The binder covers a patch of helix, loop and strand on a bacterial nucleotidyltransferase family protein, where nonpolar side chains lie among arginines and aspartates. It is a 63-residue minibinder that meets this surface with two helices and the loop between them.

Target sequence: MPAFDYRQAQEIRDVFAAHRVRYLFIGKSAAILLGFPDTTQDAHIYPDKSLENGRALVPALRQLGFDLSDTHAAEIERGKDFVQLKNGPFDVDLVFAPDGIEHFGEAWLRRVDIDGFPVCHLDDIIASKEASHRVKDIESLPRLPSFRKYWLNRRT

Starting binder: GKFTKAEREELQLYKRLVKFHKRMYKYFKAQGLPEVAQQHLESYQFFKRDGKERLAEFRAKHA

In silico complex, binder last:
Amino acid sequence: MPAFDYRQAQEIRDVFAAHRVRYLFIGKSAAILLGFPDTTQDAHIYPDKSLENGRALVPALRQLGFDLSDTHAAEIERGKDFVQLKNGPFDVDLVFAPDGIEHFGEAWLRRVDIDGFPVCHLDDIIASKEASHRVKDIESLPRLPSFRKYWLNRRT
Amino acid sequence: GKFTKAEREELQLYKRLVKFHKRMYKYFKAQGLPEVAQQHLESYQFFKRDGKERLAEFRAKHA
Repeated sequence: MPAFDYRQAQEIRDVFAAHRVRYLFIGKSAAILLGFPDTTQDAHIYPDKSLENGRALVPALRQLGFDLSDTHAAEIERGKDFVQLKNGPFDVDLVFAPDGIEHFGEAWLRRVDIDGFPVCHLDDIIASKEASHRVKDIESLPRLPSFRKYWLNRRT
Repeated sequence: GKFTKAEREELQLYKRLVKFHKRMYKYFKAQGLPEVAQQHLESYQFFKRDGKERLAEFRAKHA
């Protein structure tokens, strides 16, 4: 059975668009959307760290079925670096300050739009901790540099 | 000559990757997501081709 739970990504895409949330898919779920072989049980979301966006993000997450405490809602509104949502209908990691990406706006300009998903560029996915630690099967291939070169080149 | 354990494991990894990407292509295509599906088709084609090349290299090494 595939480990990627695509229903999580589609629900996020549709609800976040309706709430005008600014965000990017990052990590393993982003890699799968771009055709990289990976497995995930979580969605990894990189939201814009602004008060306006945080205030949009809270009701969007509630519509997705997350019962956010006042503490979680405040953390999300101020853009706490990492917020883990485990006790909802599916697992979501909100990564407001991913490694290797200094500014959301620059990552946004580099993004790949694919089937309505706003996805971090492959370089940003690879630079962040979320993707580099989760590709063990690929990392064991002696020809990994050849596949990464192919994968990166078809995104440009 | 027979393939080494490491060589057999690598060939099996190629088989799993080929199957995985074929399954993902069919899945995303059925969901009406043709752009995501296309990415998995291209990955499938890469691993199928690269796997054939690795097999040929192993056969030549042990010929």

Every structure and every effect on binding here is computed, not measured. Substitutions are always in the binder, and each mutant is compared with the parent, the best design so far.

## Mutant 1

Is the L17S/E42D mutant predicted to be a stronger binder?

Result: No, a weaker one, and the parent stays. In helix 1, binder L17 packs against target P37 and I138, while serine makes no steady contact. In helix 2, binder D42 keeps the glutamate's salt bridge to target R154, but binder Q39 and S43 lose hydrogen bonds to that arginine. Either substitution could be responsible.

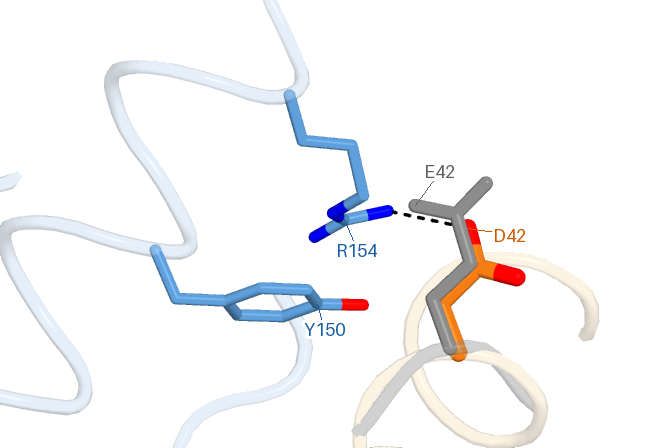
E42D beside target Y150 and R154, with the old side chain gray, the new one orange and target residues blue. In every panel, a dashed line is a polar contact in that particular model; some don't hold up in repeat predictions, and the text doesn't count them.

## Mutant 2

Suppose E35Q and Q39N are swapped in. Is that a predicted upgrade for binding?

Result: Yes, an upgrade, and this becomes the parent. In helix 2, binder Q35 keeps the hydrogen bonds to target D115 without placing a negative charge beside it, which plausibly relieves repulsion. The shorter binder N39 still hydrogen-bonds to target R154 and now also to the backbone of target L33. Both changes may contribute.

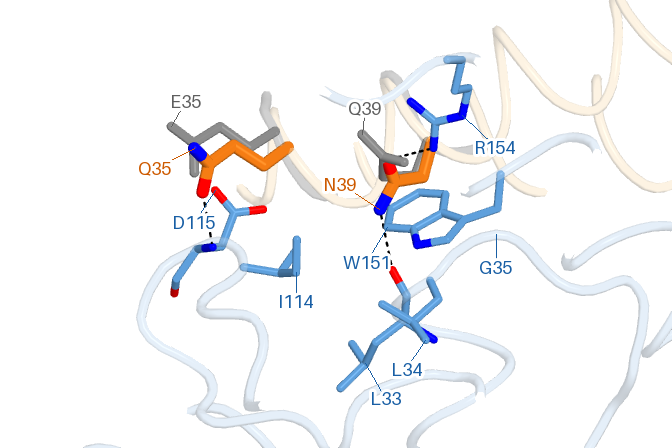
Q39N and E35Q with target L33, L34, I114, D115, W151 and R154.

## Mutant 3

Before F28Y and S43D go on the order sheet, are they expected to hurt binding?

Result: Yes, predicted binding suffers badly, and both are dropped. In the parent, binder F28 rests on target Y6 and I32, and binder S43 hydrogen-bonds to the backbone of target G35. The mutant cannot be placed reliably, so its contacts are unknown. An added hydroxyl may suit the first site poorly, or a carboxylate the second.

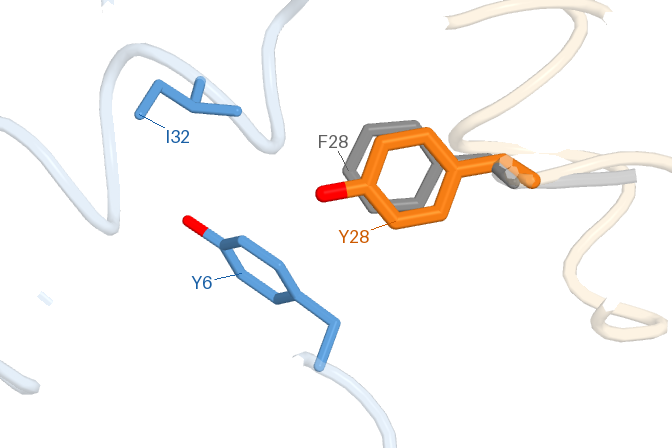
F28Y overlaid on the parent's pose, with target Y6 and I32.

## Mutant 4

How is F28L with N39L predicted to rate: affinity-enhancing, affinity-reducing or affinity-neutral?

Result: Affinity-reducing, so the parent stands. Binder L28 touches target Y6 but no longer reaches I32. Binder L39 packs against target L34, I114 and R154, yet cannot make asparagine's side-chain hydrogen bonds. Binder Y27 and H40 also lose hydrogen bonds to the target's backbone. The new packing apparently fails to repay these losses.

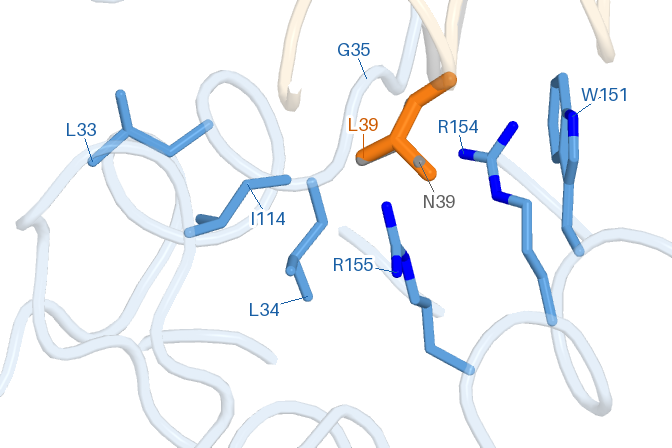
N39L among target L33, L34, I114, W151 and R154.

## Mutant 5

Would P34R with V36Q be a predicted gain or loss for binding?

Result: A large loss, and neither is kept. Near the start of helix 2, binder P34 only grazes target D115, while binder V36 nestles against target L33 and I114. The mutant has no dependable modelled position. A polar glutamine may fit that nonpolar site badly, and removing proline could also alter the start of the helix.

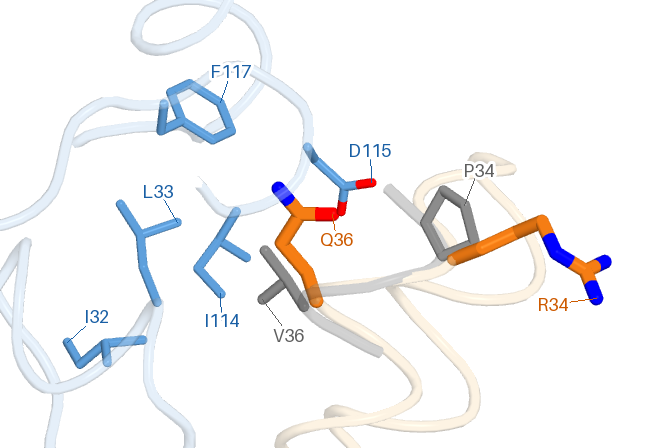
V36Q and P34R overlaid on the parent's pose, with target L33, I114, D115 and F117.

## Mutant 6

What do Q31L and D50L predict for target engagement?

Result: Probably stronger engagement, making this the new parent. At the end of helix 1, binder Q31 hardly meets the target, whereas leucine packs on target Y6 and R7 and hydrogen-bonds through its backbone to target Q10. Binder L50 gives up aspartate's salt bridge to target R143 and makes no lasting contact. The new packing could explain the gain, but neither substitution is tested alone.

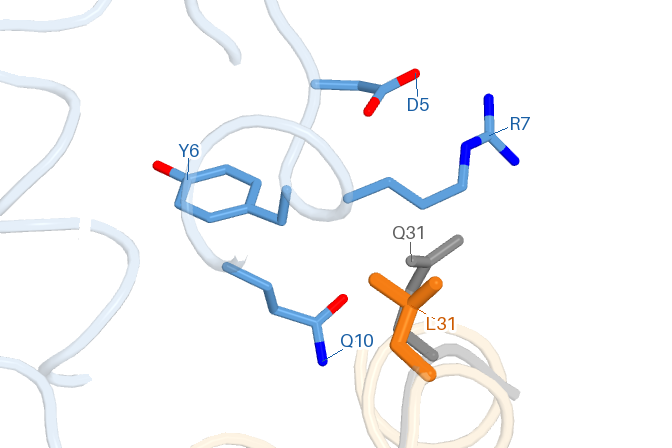
Q31L beside target D5, Y6, R7 and Q10.

## Mutant 7

Is the V36I/L50Y mutant expected to bind more strongly?

Result: No, it is predicted to be weaker, and the parent remains. Binder I36 keeps valine's contacts and adds target F117, while binder Y50 packs on and hydrogen-bonds to target R143. Binder R54 also comes close to that arginine, which may cause repulsion. Otherwise the contacts offer little explanation.

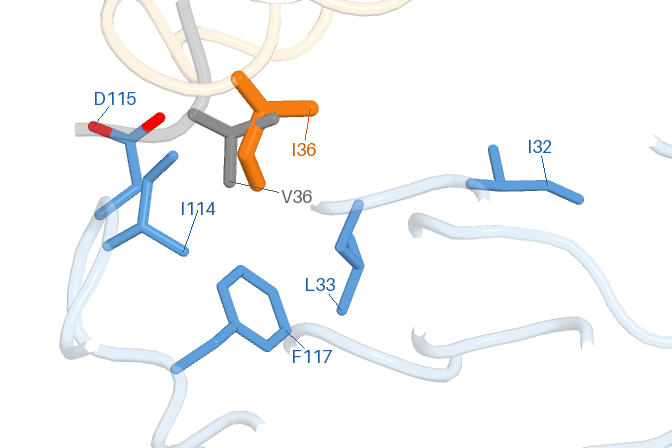
V36I among target I32, L33, I114, D115 and F117.

## Mutant 8

Suppose V36M and E42D go in. Would modelled binding get an upgrade?

Result: No, a large downgrade, and both are discarded. Binder M36 reaches target F117 but stops packing on D115, and binder D42 loses the glutamate's contact with target R154. In helix 1, binder H21, Y27 and F28 each lose a contact. Perhaps the longer methionine shifts how the binder sits, though the aspartate may share the blame.

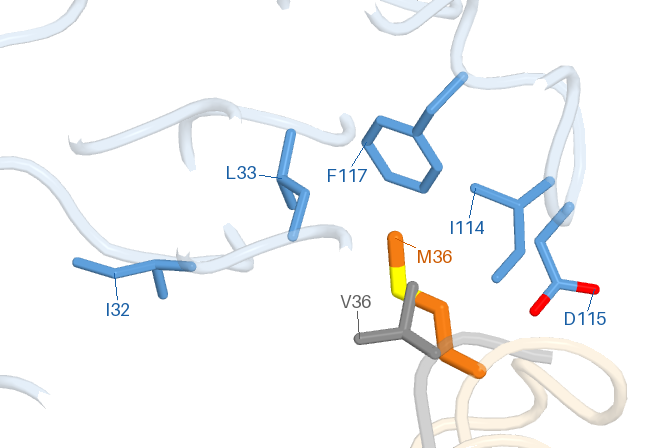
V36M among target I32, L33, I114, D115 and F117.

## Mutant 9

Before ordering Y14D with H21T, should we expect binding to suffer?

Result: No, the pair is predicted to help, and it is carried forward. In helix 1, binder Y14 has no steady partner in the parent, but aspartate forms a salt bridge with target R143. Binder E10 now pairs with that arginine too, and binder L13 packs on target P142. Binder T21 touches target P37, as histidine does. Charge pairing is a plausible cause, although threonine may contribute.

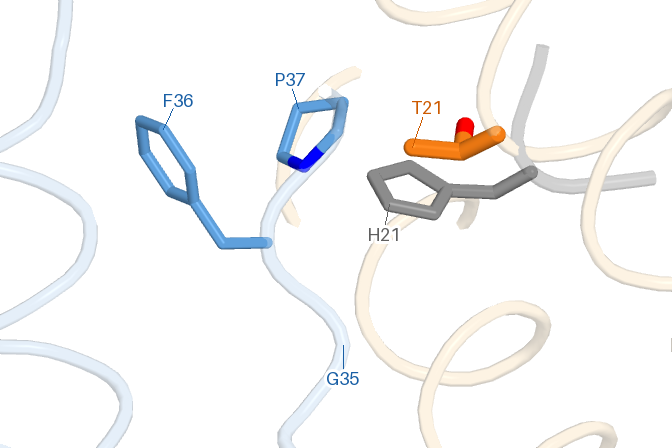
H21T beside target G35, F36 and P37.

## Mutant 10

Which predicted category fits L17Y with L31M: affinity-enhancing, affinity-reducing or affinity-neutral?

Result: Affinity-neutral, so the parent is unchanged. Binder Y17 keeps leucine's contacts with target P37 and R143 and adds F36 and P142. Binder M31 still packs on target Y6 and R7 but loses the backbone hydrogen bond to Q10. The effects may cancel, or both may be small.

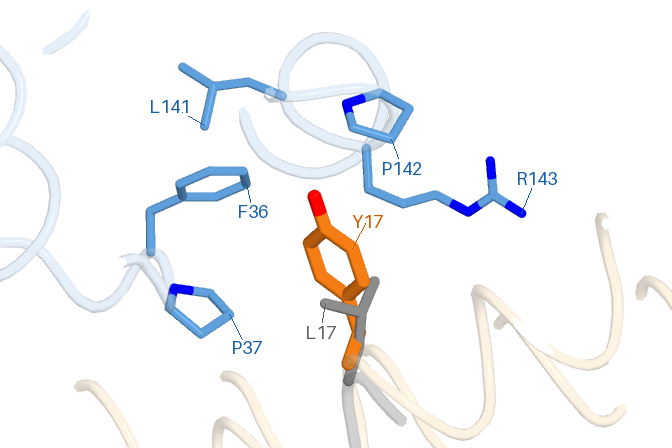
L17Y with target F36, P37, L141, P142 and R143.

## Mutant 11

Is L17M with F28I a computed gain or loss for binding?

Result: A loss, and the parent is retained. Binder M17 keeps leucine's partners and adds target S140. Binder I28, like leucine earlier, loses target I32, and the hydrogen bond from binder Y27 to the backbone of target Y6 again disappears. The repetition suggests that phenylalanine's ring matters here, though each replacement comes with a second substitution.

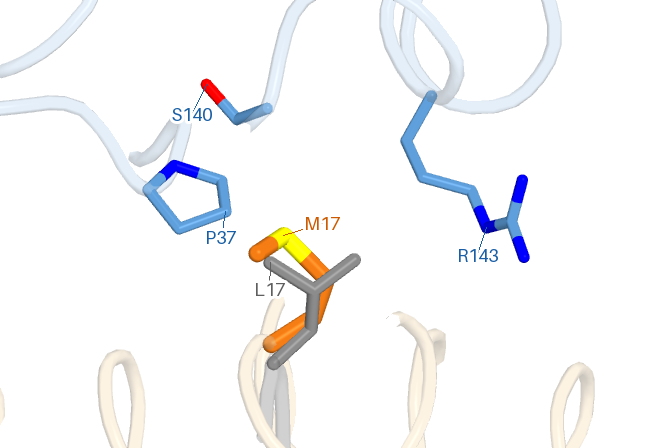
L17M with target P37, S140 and R143.

## Mutant 12

Predict the consequence of F20V and V36I for target engagement.

Result: Probably no change, and neither is adopted. In helix 1, binder V20 holds on to target P37 but loses phenylalanine's contacts with D38 and T39. Binder I36 again adds target F117. Isoleucine thus seems tolerable in this company, which hints that L50Y contributes to the loss in mutant 7.

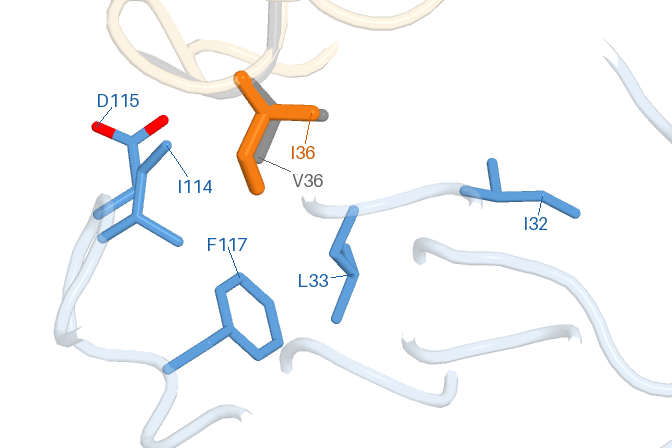
V36I with target I32, L33, I114, D115 and F117.

## Mutant 13

Does V36R with H40N make a stronger binder in the predictions?

Result: No, a far weaker one, so the parent stays. Binder V36 packs on target L33, I114 and D115, and binder H40, a helical turn away, hydrogen-bonds to the backbone of target I32. No trustworthy arrangement emerges for the mutant. Arginine is probably too long and polar for valine's site, but losing histidine could also matter.

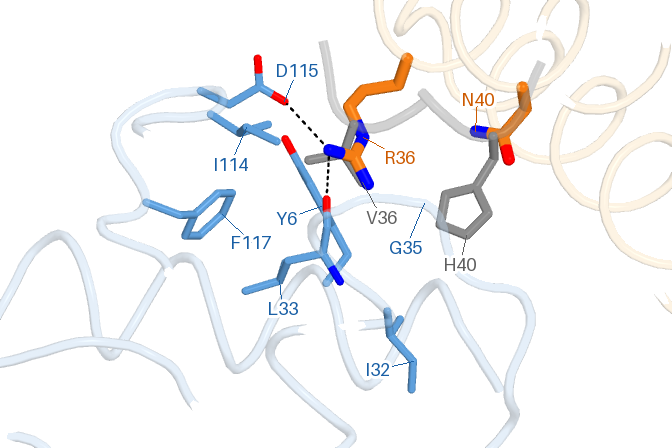
V36R and H40N overlaid on the parent's pose, with target I32, L33, G35, I114 and D115.

## Mutant 14

Suppose someone swaps in L31Q and V36A. Is an upgrade in binding predicted?

Result: No, more of a wash, and the parent stands. Binder Q31 only brushes target Y6, R7 and Q10. Binder A36 loses valine's packing but keeps the backbone hydrogen bond to target D115. New contacts, including binder F28 with target L33, may compensate. Position 36 seems to tolerate shrinking, and leucine's share of the gain in mutant 6 remains uncertain.

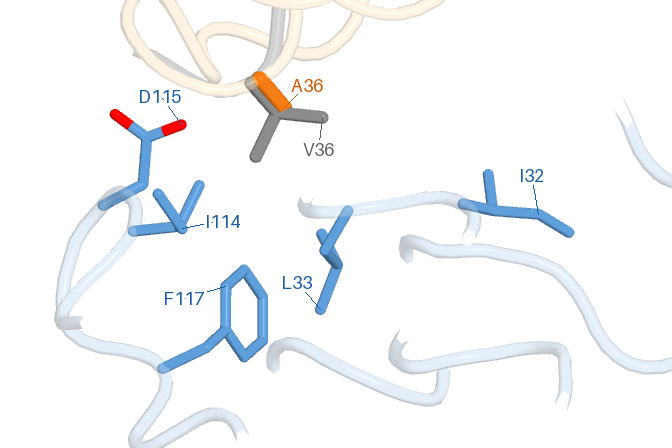
V36A among target I32, L33, I114, D115 and F117.

## Mutant 15

Before Q35G and F46Y are ordered, are they predicted to hurt binding?

Result: No, they are essentially neutral, and the parent is kept. Binder G35 retains just its backbone hydrogen bond to target D115. In helix 2, binder Y46 still packs on target Y150, loses F147 and hydrogen-bonds to the backbone of S146. Glycine's acceptability fits the idea that avoiding a negative charge at position 35 matters more than glutamine itself.

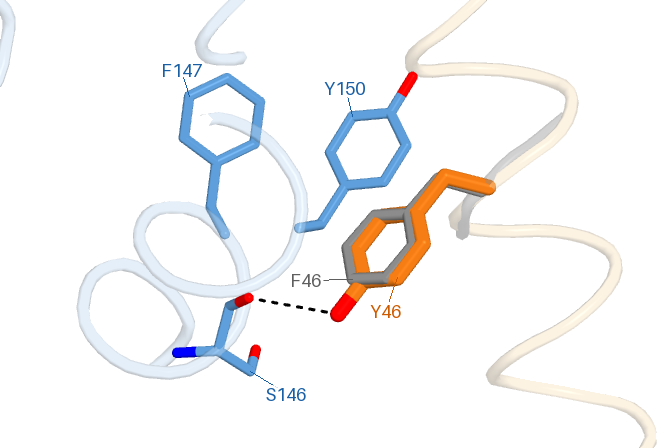
F46Y beside target S146, F147 and Y150.

## Mutant 16

Categorise the predicted effect of E42A with R49I: affinity-enhancing, affinity-reducing or affinity-neutral?

Result: Affinity-neutral, leaving the parent in place. Binder A42 gives up the salt bridge to target R154, while its backbone hydrogen-bonds to target Y150. Binder position 49, also in helix 2, makes no consistent contact as either residue. The salt bridge appears dispensable, so its absence alone is unlikely to explain mutant 8.

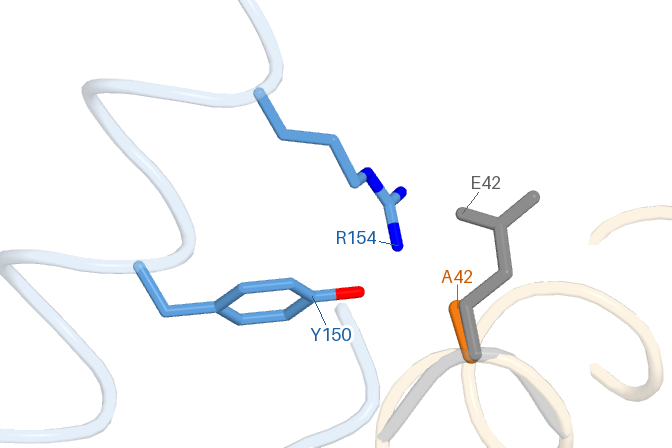
E42A beside target Y150 and R154.

## Mutant 17

Would E10F with L33A be an expected gain or loss for binding?

Result: A large loss, and both are set aside. Binder F10 loses the salt bridge and backbone hydrogen bond to target R143. In the connecting loop, binder L33 packs on target Q10, D115 and F117, whereas alanine touches only Y6. Binder L13 and Y27 lose contacts as well. Two separate anchors seem to loosen together, so their shares cannot be told apart.

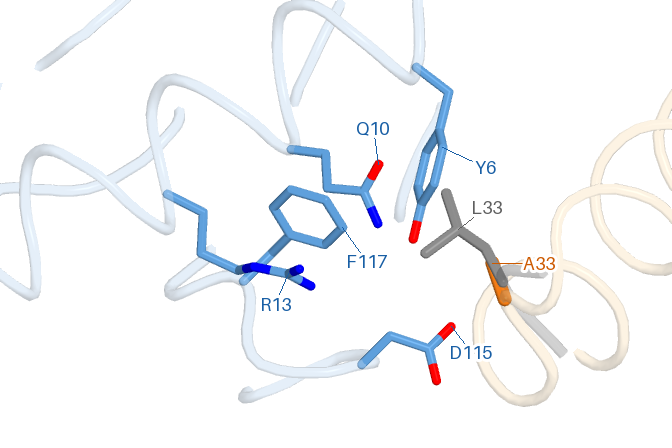
L33A with target Y6, Q10, R13, D115 and F117.

## What this target wants

The best design is mutant 9, which carries Y14D, H21T, Q31L, E35Q, Q39N and D50L. It is predicted to bind far better than the start, and its interface is modelled with confidence.

Final binder: GKFTKAEREELQLDKRLVKFTKRMYKYFKALGLPQVAQNHLESYQFFKRLGKERLAEFRAKHA

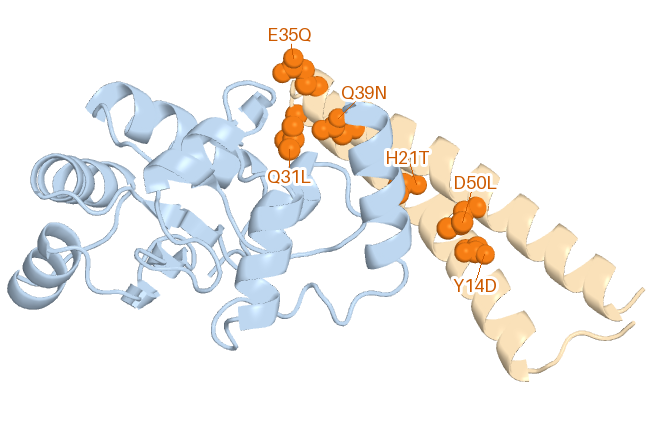
The final complex, with the target pale blue, the binder pale orange and side chains that differ from the start as orange spheres.

Since substitutions come in pairs, these preferences are inferences. The predictions favor a nonpolar center: binder F28 against target Y6 and I32, binder L33 against target F117, and a compact residue at binder position 36 by target L33 and I114. Valine, alanine and isoleucine can all serve at 36. Binder position 17 appears to suit leucine or tyrosine over target P37, and binder F46 and F47 cover target F147.

Around these, the predictions favor acidic binder residues at 10 and 14 facing target R143, and an uncharged one at 35 beside target D115. Binder N39, H40 and S43 supply hydrogen bonds to the target's backbone from I32 to G35. Binder positions 20, 31, 42 and 49 look more forgiving, although both E42D mutants fare worse.

The predictions argue against replacing binder F28, putting long or polar side chains at 36, or stripping away E10 and L33 together. Added contacts alone do not reliably improve predicted binding.